Editing a minibinder against a DUF4406 protein

The starting design is a 67-residue minibinder whose three helices all lie against a largely helical surface of its target, the DUF4406 domain-containing protein from Lancefieldella rimae.

Target sequence: MNIEIMADDLSDKETIKLHNLVRKNPHLKDLVKLISEIQGKSVFLSGPITGVDGYKDRFADAAEVIKALGANTVFNPAAEIPDNTEREEAMRICTGKIITSDCVITLPGWQDSEGACFEYVASEICGITHYELKELITKSVLQQIKEDKGDSDDR

Starting binder sequence: SEDEEVILVVIIMIKHKKKFMRVFEMIIEVLEEKVEEDEDEEDKEELEFFRNLKEIIKDIYEEFKSQ

A model of the two together, with the target as the first chain:
């Protein structure tokens, strides 16, 4: 899908109004361009489950926004794997899905999850592209900061 | 064309406003906890970015809907 197809859902008046609202909010030029990174791709969604209240909603919300931004498919393990699946079998299912996915997207807090950390390492060793969900949104802002500072901003 | 891409992302966020607001809140919650623990300046900058983005999209949605 391209920009013109999505814009056909709006009237000419609504389109002009939206352009004016975006122009009035210059911070929006810092938005990350998400469509080209995930458009048409199969996505594996990774993130913390154990000890996270509402993890099913977190995965579902993330999957919906990733799909809305143009992903072809999103594998949501919190929805796709039955709740009564033994942990080792669930990890086997996830591993099989990761190695056939175009990319992995990690939810916030993934660093604290043993399963998500394993999925991150697997994606890196297998050469599968991976992004943090928030990184996709902020990519243009972070890139501009690096260019301005010449990559000298050590912590 | 960069302006057109920003507008497309905003259109998608408005059409799915409820889900995007929940995603922003999820990101903000995790960043708030991280900042409380580490006080790292990059984490604080990222937190402020998502707080501002959430408010901007909310304001655009309400202004668009009110007309």
């Amino acid at each position: 899908m391209n920009i013109e197809i999505m814009a056909d859902d709006l009237s000419d008046k609504e389109t002009i109004k939206l352009h004016n609202l975006v122009r009035k909010n210059p911070h929006l030029k810092d938005l990350v361009k998400l469509i080209s990174e995930i458009q048409g791709k199969s996505v594996f969604l990774s993130g913390p489950i154990t000890g996270v209240d509402g993890y099913k909603d977190r995965f579902a919300d993330a999957a919906e926004v990733i799909k809305a931004l143009g992903a072809n498919t999103v594998f949501n393990p919190a929805a796709e794997i039955p709740d009564n699946t033994e942990r080792e079998e669930a990890m086997r299912i996830c591993t099989g899905k990761i190695i056939t996915s175009d990319c992995v997207i990690t939810l916030p807090g993934w660093q604290d999850s043993e399963g998500a950390c394993f999925e991150y390492v697997a994606s890196e060793i297998c050469g599968i592209t991976h992004y943090e969900l928030k990184e996709l949104i902020t990519k243009s802002v972070l890139q501009q900061i690096k260019e301005d500072k010449g990559d000298s901003d050590d912590r | 064309s960069e302006d057109e891409e920003v507008i497309l992302v905003v259109i998608i966020m408005i059409k799915h406003k409820k889900k995007f607001m929940r995603v922003f809140e999820m990101i903000i919650e995790v960043l708030e906890e991280k900042v409380e623990e580490d006080e790292d300046e990059e984490d604080k900058e990222e937190l402020e970015f998502f707080r501002n983005l959430k408010e901007i999209i909310k304001d655009i949605y309400e202004e668009f809907k009110s007309q």

Binder helix 1 sets a row of aliphatic side chains against hydrophobic target residues, including L18, L28 and L31. Helix 2 runs past target D61, V65 and P108, while helix 3 stretches from target K134 to E14. Nothing here is measured in a lab: the structures are predictions, and each outcome is computed from the modelled interface. Every edit is in the binder, and each mutant is built from and compared with the incumbent, the best design so far.

The first mutant is F20->L, in helix 2, where the phenylalanine rests against target V65 and L69. The modelled interface deteriorates, and the edit is dropped. Leucine keeps target V65 but no longer reaches L69, and binder V23 loses its own contact with V65. The patch probably needs a larger side chain to cover it.

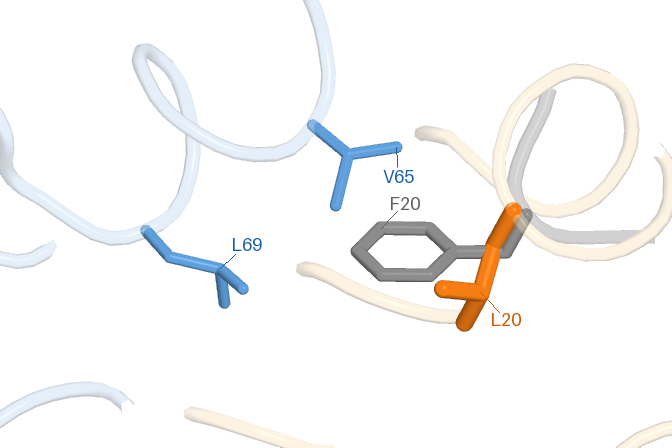
F20->L beside target V65 and L69, with the old side chain in gray, the new one in orange and target residues in blue. Each close-up shows one of several predicted models, with close polar atoms joined by dashes; the discussion ignores those that don't recur across predictions.

L53->A trims a helix 3 leucine that touches target L31. This is predicted to be neutral, so the starting design remains the incumbent. Alanine has no lasting contact with the target, while binder F49 picks up target L142. The leucine's contribution appears dispensable.

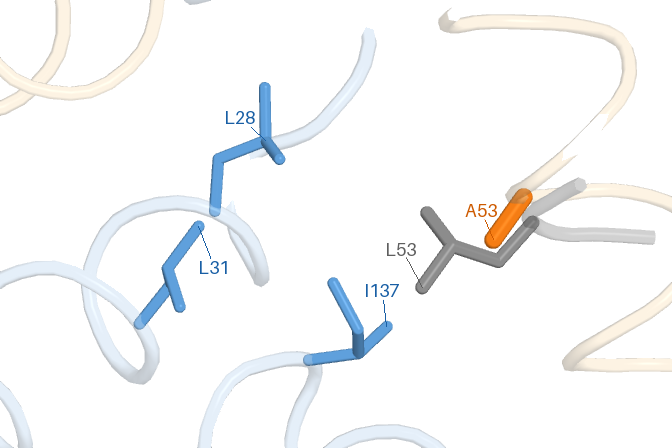
L53->A with target L28, L31 and I137.

One mutant combines K15->I, I57->W, F64->D and Q67->V. In helix 1, K15 forms a salt bridge with target D9. In helix 3, I57 grazes target L28 and F64 lies against target E14 and K17, while the terminal Q67 just reaches that same lysine. The mutant is predicted to bind far worse and is discarded. The binder takes a different pose, with I15 against target I3 and the other new residues making no consistent contact. Losing the salt bridge and the aromatic ring is a plausible cause, but the edits cannot be separated.

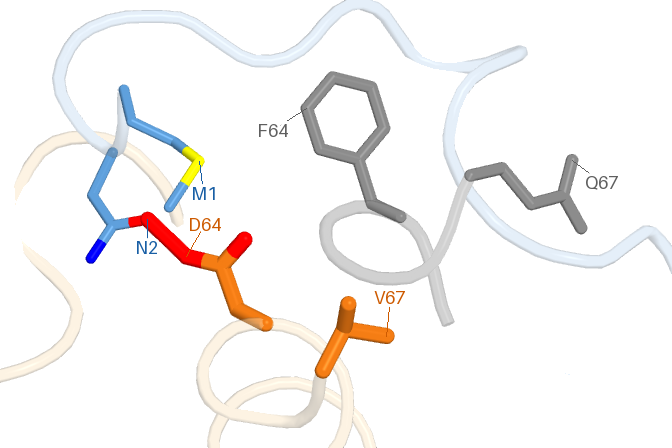
F64->D and Q67->V with target M1 and N2, the old binder superimposed on the new pose.

R22->Y, I60->S, E63->Q and F64->A also come together. R22 in helix 2 pairs with target D61. In helix 3, I60 and E63 touch target L21, E63 has a backbone hydrogen bond with target K17, and F64 covers target E14 and K17. In silico, this set underperforms by a wide margin and is not kept. Y22 stays against target D61 without a salt bridge, S60 and Q63 retain only faint contacts, and A64 has none that persists. The end of helix 3 seems to lose its grip, though the missing charge pair may also matter.

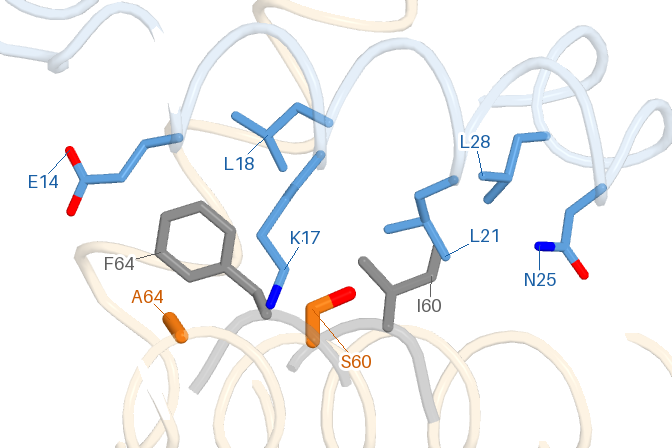
F64->A and I60->S among target E14, K17, L18 and L21.

The next mutant carries E2->D, E46->Q, F49->L and L53->H. E2 in helix 1 brushes target K29. In helix 3, E46 forms a salt bridge with target K134, F49 sits on target T138 and V141, and L53 meets target L31. Predicted binding is about the same, and the incumbent stays. D2 is free of the target and Q46 loses the salt bridge, but L49 finds target L142 and I145 while H53 takes over target T138 and V141. This stretch apparently has more than one workable arrangement.

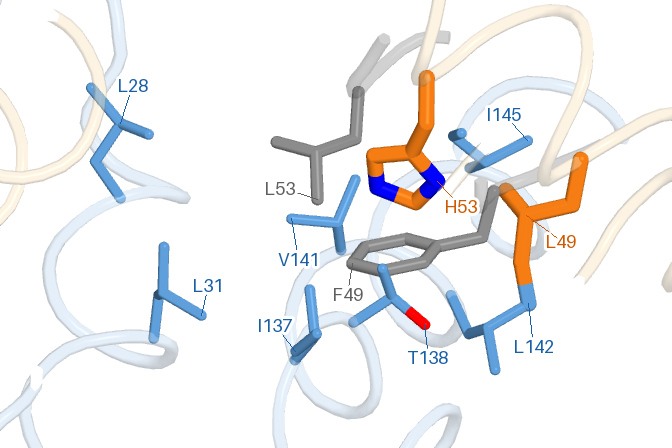
F49->L and L53->H near target L31, T138, V141, L142 and I145.

F50->G removes a helix 3 ring that nestles against target K134, I137 and T138. The edit is predicted to be strongly deleterious and is rejected. The binder can no longer be placed on the target with confidence, so there are no new contacts to interpret. The ring is probably an anchor, although glycine's flexibility could also weaken the helix itself.

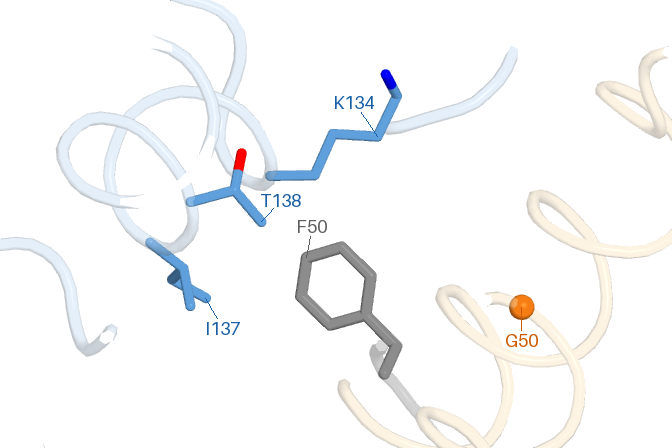
F50->G overlaid on the earlier design's pose, with target K134, I137 and T138.

I12->L swaps isomers in helix 1, where isoleucine contacts target A68 and L69. The swap is predicted to diminish binding and is left out. Leucine only skims those residues and target I35. Since both side chains are hydrophobic and equal in size, the difference likely lies in where they branch.

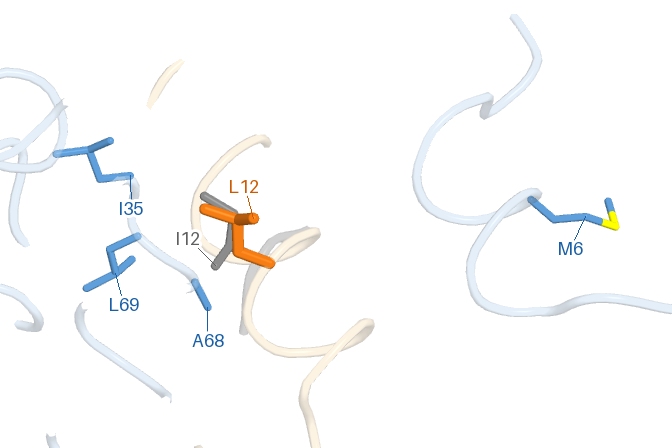
I12->L with target M6, I35, A68 and L69.

F64->W enlarges the helix 3 ring that lies along target E14 and K17. The modelled interface holds level, leaving the incumbent in place. Tryptophan keeps target E14 and trades K17 for L18. The site seems to accept either aromatic residue without rewarding the extra bulk.

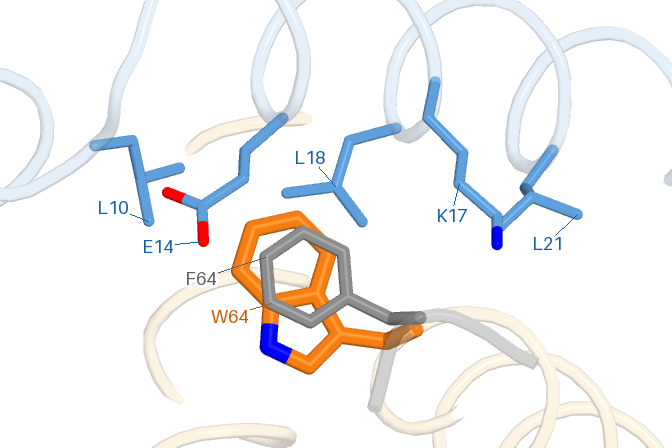
F64->W beside target L10, E14, K17, L18 and L21.

F49->K puts a charge in place of the helix 3 ring on target T138 and V141. The predicted effect is neutral, and the edit is not adopted. Lysine touches target S140, while binder L8 lets go of target I3 and binder L53 of target L31. Together with the earlier leucine variant, this suggests that position 49 does not need a ring.

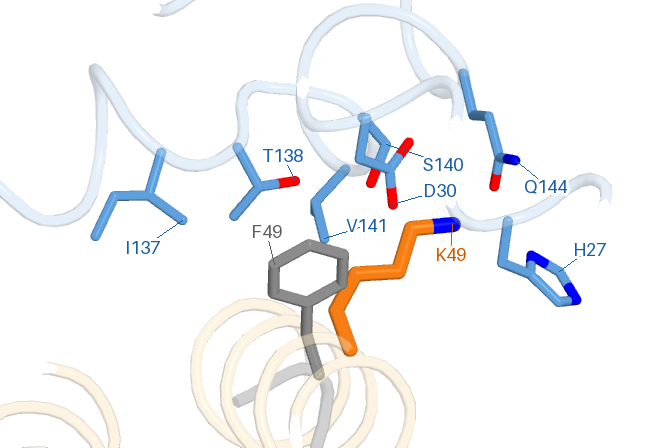
F49->K near target T138, S140 and V141.

Another mutant joins M13->E, I14->M, R22->H and I60->L. In helix 1, M13 and I14 lightly touch target L31 and L18, respectively. R22 has its salt bridge to target D61, and I60 leans on target L21. The combination is predicted to bind worse and is set aside. E13 stays marginal, M14 has no stable contact, H22 hydrogen-bonds to target D61, and L60 spans target L21 and L28. Binder E63 gains a salt bridge to target K24, which may not repay the lost one or the cost of placing a carboxylate near a target leucine.

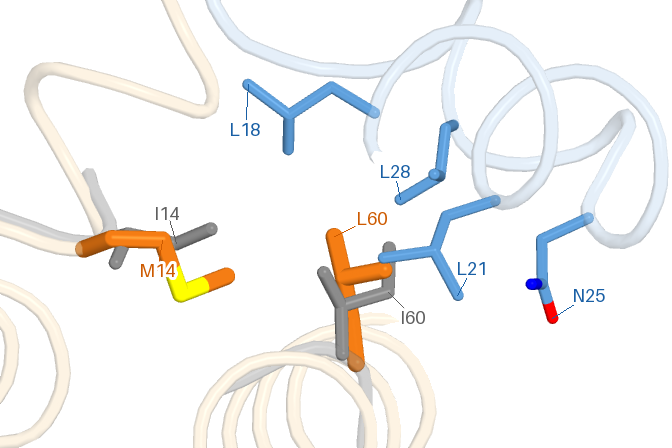
I60->L and I14->M with target L18, L21, N25 and L28.

I56->T introduces a hydroxyl in helix 3, where isoleucine lies against target N25 and L28. The modelled interface improves, and this mutant becomes the incumbent. Threonine preserves both contacts and also meets target H27, forming a hydrogen bond with it. A side chain that keeps isoleucine's branching while offering a polar group likely suits this partly polar spot.

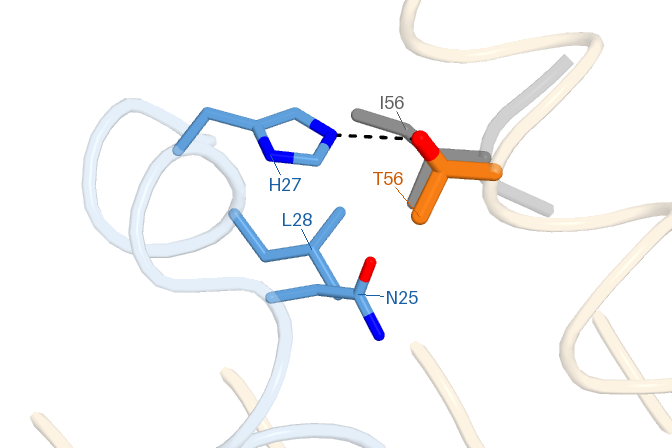
I56->T beside target N25, H27 and L28.

With T56 in place, V30->D changes a helix 2 valine that touches target P108. It outperforms the incumbent in silico and is carried forward. Aspartate still touches that proline, but binder I27 loses it, binder E29 loses a salt bridge to target R58, and binder K34 comes close to the like-charged target K134. These contacts do not explain the gain. One possibility is that a negative charge suits a region flanked by target R58 and K134.

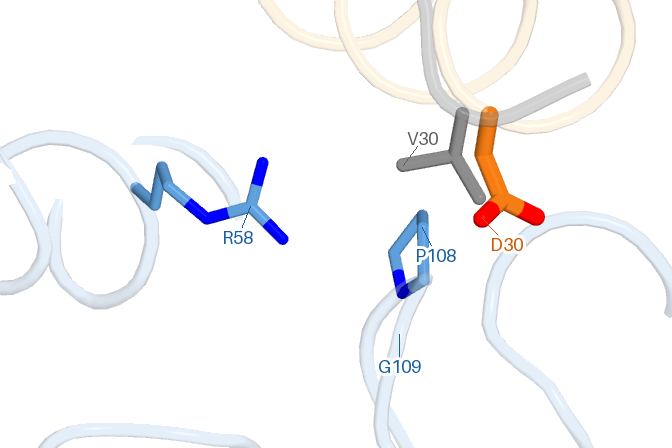
V30->D with target R58, P108 and G109.

R22->N, M26->Q, I27->S and D30->E all fall in helix 2. In the incumbent, R22 forms salt bridges with target D57 and D61, M26 lies against target R58 and P108, I27 touches target K134, and D30 meets target P108. The modelled interface deteriorates sharply, so none is kept. N22 offers target D61 a hydrogen bond but no charge, Q26 retains only target R58, S27 makes little contact, and E30 stays on the proline. Reduced hydrophobic packing and lost charge pairing may both contribute.

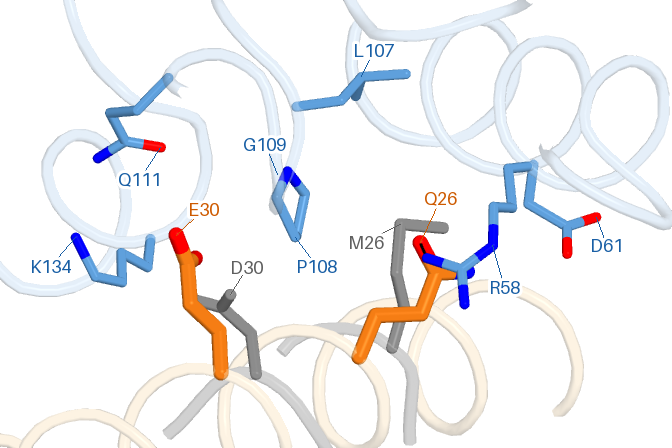
M26->Q and D30->E near target R58, D61, P108 and K134.

D38->K reverses a helix 2 charge that has no regular partner on the target. Predicted binding is essentially unchanged, and D38 stays. The lysine also remains clear of the target, which probably explains the indifference. Elsewhere, binder K15 loses its salt bridge to target D9 at no evident cost.

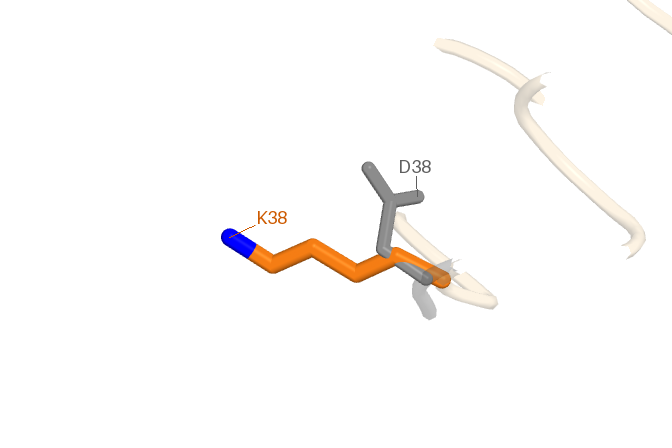
D38->K, with no target residue near enough to be drawn.

V9->F places a ring in helix 1, where valine now touches target L31 and I35. The mutant performs on a par with the incumbent in silico and does not replace it. Phenylalanine keeps those partners and extends to target V32, L69 and I137, while binder E46 loses its packing against target K134. There seems to be room for a ring, but broader contact alone brings no predicted advantage.

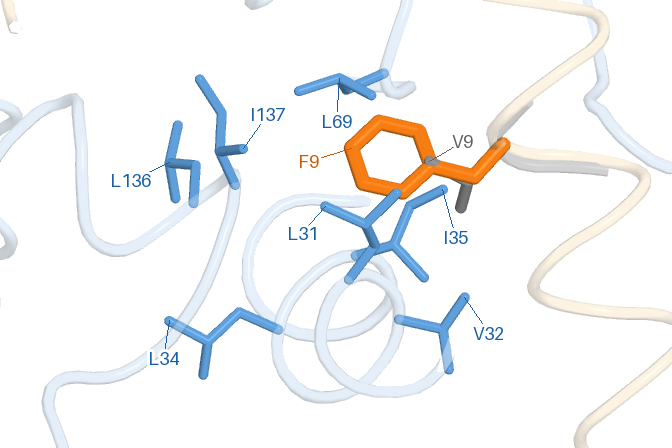
V9->F among target L31, V32, I35, L69 and I137.

V9->I adds a single carbon to the same valine beside target L31 and I35. This is predicted to be neutral, and valine remains. Isoleucine contacts target L31 and V32, with a mixture of contacts gained and lost elsewhere. Position 9 appears to tolerate hydrophobic side chains of quite different sizes.

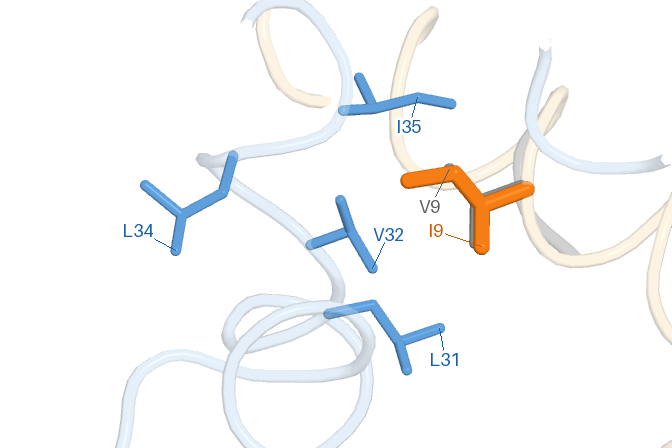
V9->I with target L31, V32, L34 and I35.

V6->T alters a helix 1 valine surrounded by target V22, L28, K29 and V32. The modelled interface is about as good as before, so the incumbent stands. Of those target residues, threonine keeps only L28, but it adds a hydrogen bond to target K33. The polar contact may roughly offset the lost packing.

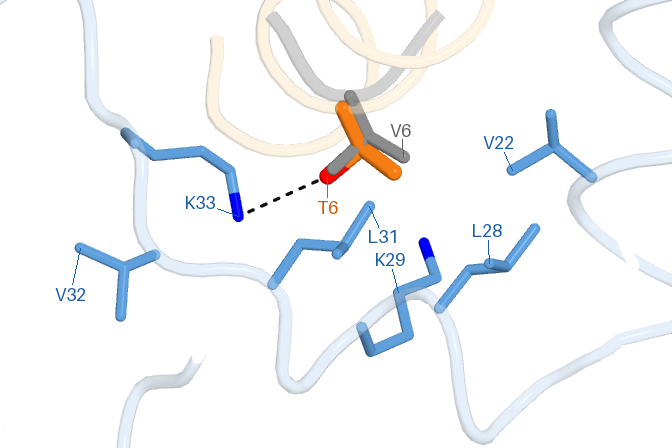
V6->T near target V22, L28, K29, V32 and K33.

E2->L, I12->L, F20->V and T56->N span all three helices. E2 grazes target V32, I12 now contacts target I3, M6 and A68, and F20 covers target V65 and L69. T56 sits against target N25, H27 and L28, hydrogen-bonding to the histidine. The set is predicted to diminish binding greatly and is dropped. L2 reaches target V22 and L12 touches target M6, A68 and L69, but V20 scarcely meets target V65 and N56 disengages. The result fits the earlier single edits at positions 12, 20 and 56, without showing how much each costs here.

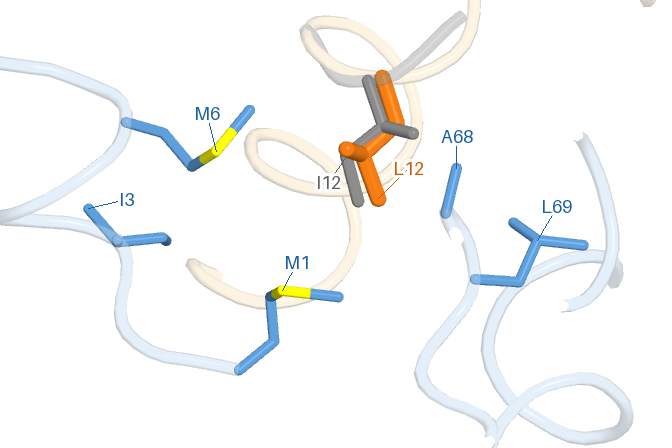
I12->L with target M1, I3, M6, A68 and L69.

I7->V, V9->F and I11->W in helix 1 come with K19->H in helix 2. Beforehand, I7 touches target H19 and V22, V9 touches target L31 and I35, and I11 lies against target A7, L10 and L18. K19 forms salt bridges with target D61 and E64. Together the edits are predicted to boost binding, and all four enter the incumbent. V7 adds target M6 and L18, and F9 spreads over target L31, V32, L69 and I137. W11 contacts target M6, D9, L10 and L18 and hydrogen-bonds to the aspartate. H19 hydrogen-bonds to target D61 and rests against target E64. Tryptophan's broad ring and NH donor plausibly suit its mixed patch, but no mutant isolates it, and V9->F alone is predicted to be neutral, so the gain belongs to the set.

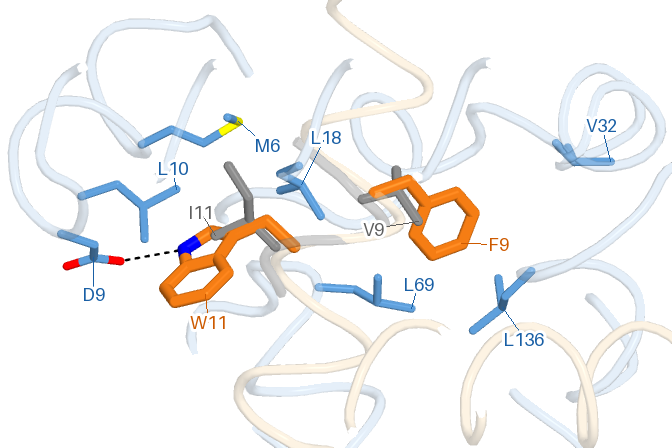
I11->W and V9->F with target M6, D9, L10, L18, V32 and L69.

The best design overall carries I7->V, V9->F, I11->W, K19->H, V30->D and I56->T. It is predicted to bind far better than the starting design, and its interface is modelled with confidence.

Final binder sequence: SEDEEVVLFVWIMIKHKKHFMRVFEMIIEDLEEKVEEDEDEEDKEELEFFRNLKETIKDIYEEFKSQ

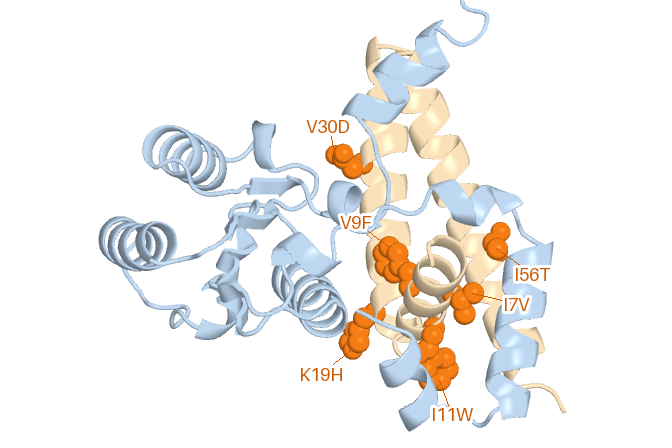
The whole final complex, with the target in pale blue, the binder in pale orange and side chains that differ from the start as orange spheres.

Against this target, the predictions favor well-fitted hydrophobic side chains on all three binder helices. The clearest cases are F50 against target K134, I137 and T138, F20 against target V65 and L69, and isoleucine rather than leucine at position 12, beside target A68. Either phenylalanine or tryptophan serves at position 64. Support for keeping that ring, along with binder R22, M26, I27 and I60, is less direct because it comes from combined edits.

Around this core, the predictions favor threonine at position 56, hydrogen-bonded to target H27, and aspartate at position 30, beside target P108. Binder V7, F9, W11 and H19 are favored as a group, supplying hydrophobic coverage and hydrogen bonds to target D9 and D61. Binder positions 6, 38, 49 and 53 tolerate the substitutions tried. The changes to avoid, by these predictions, are shrinking F20 or F50, moving the branch at position 12, and stripping several hydrophobic contacts at once from helix 2 or the end of helix 3.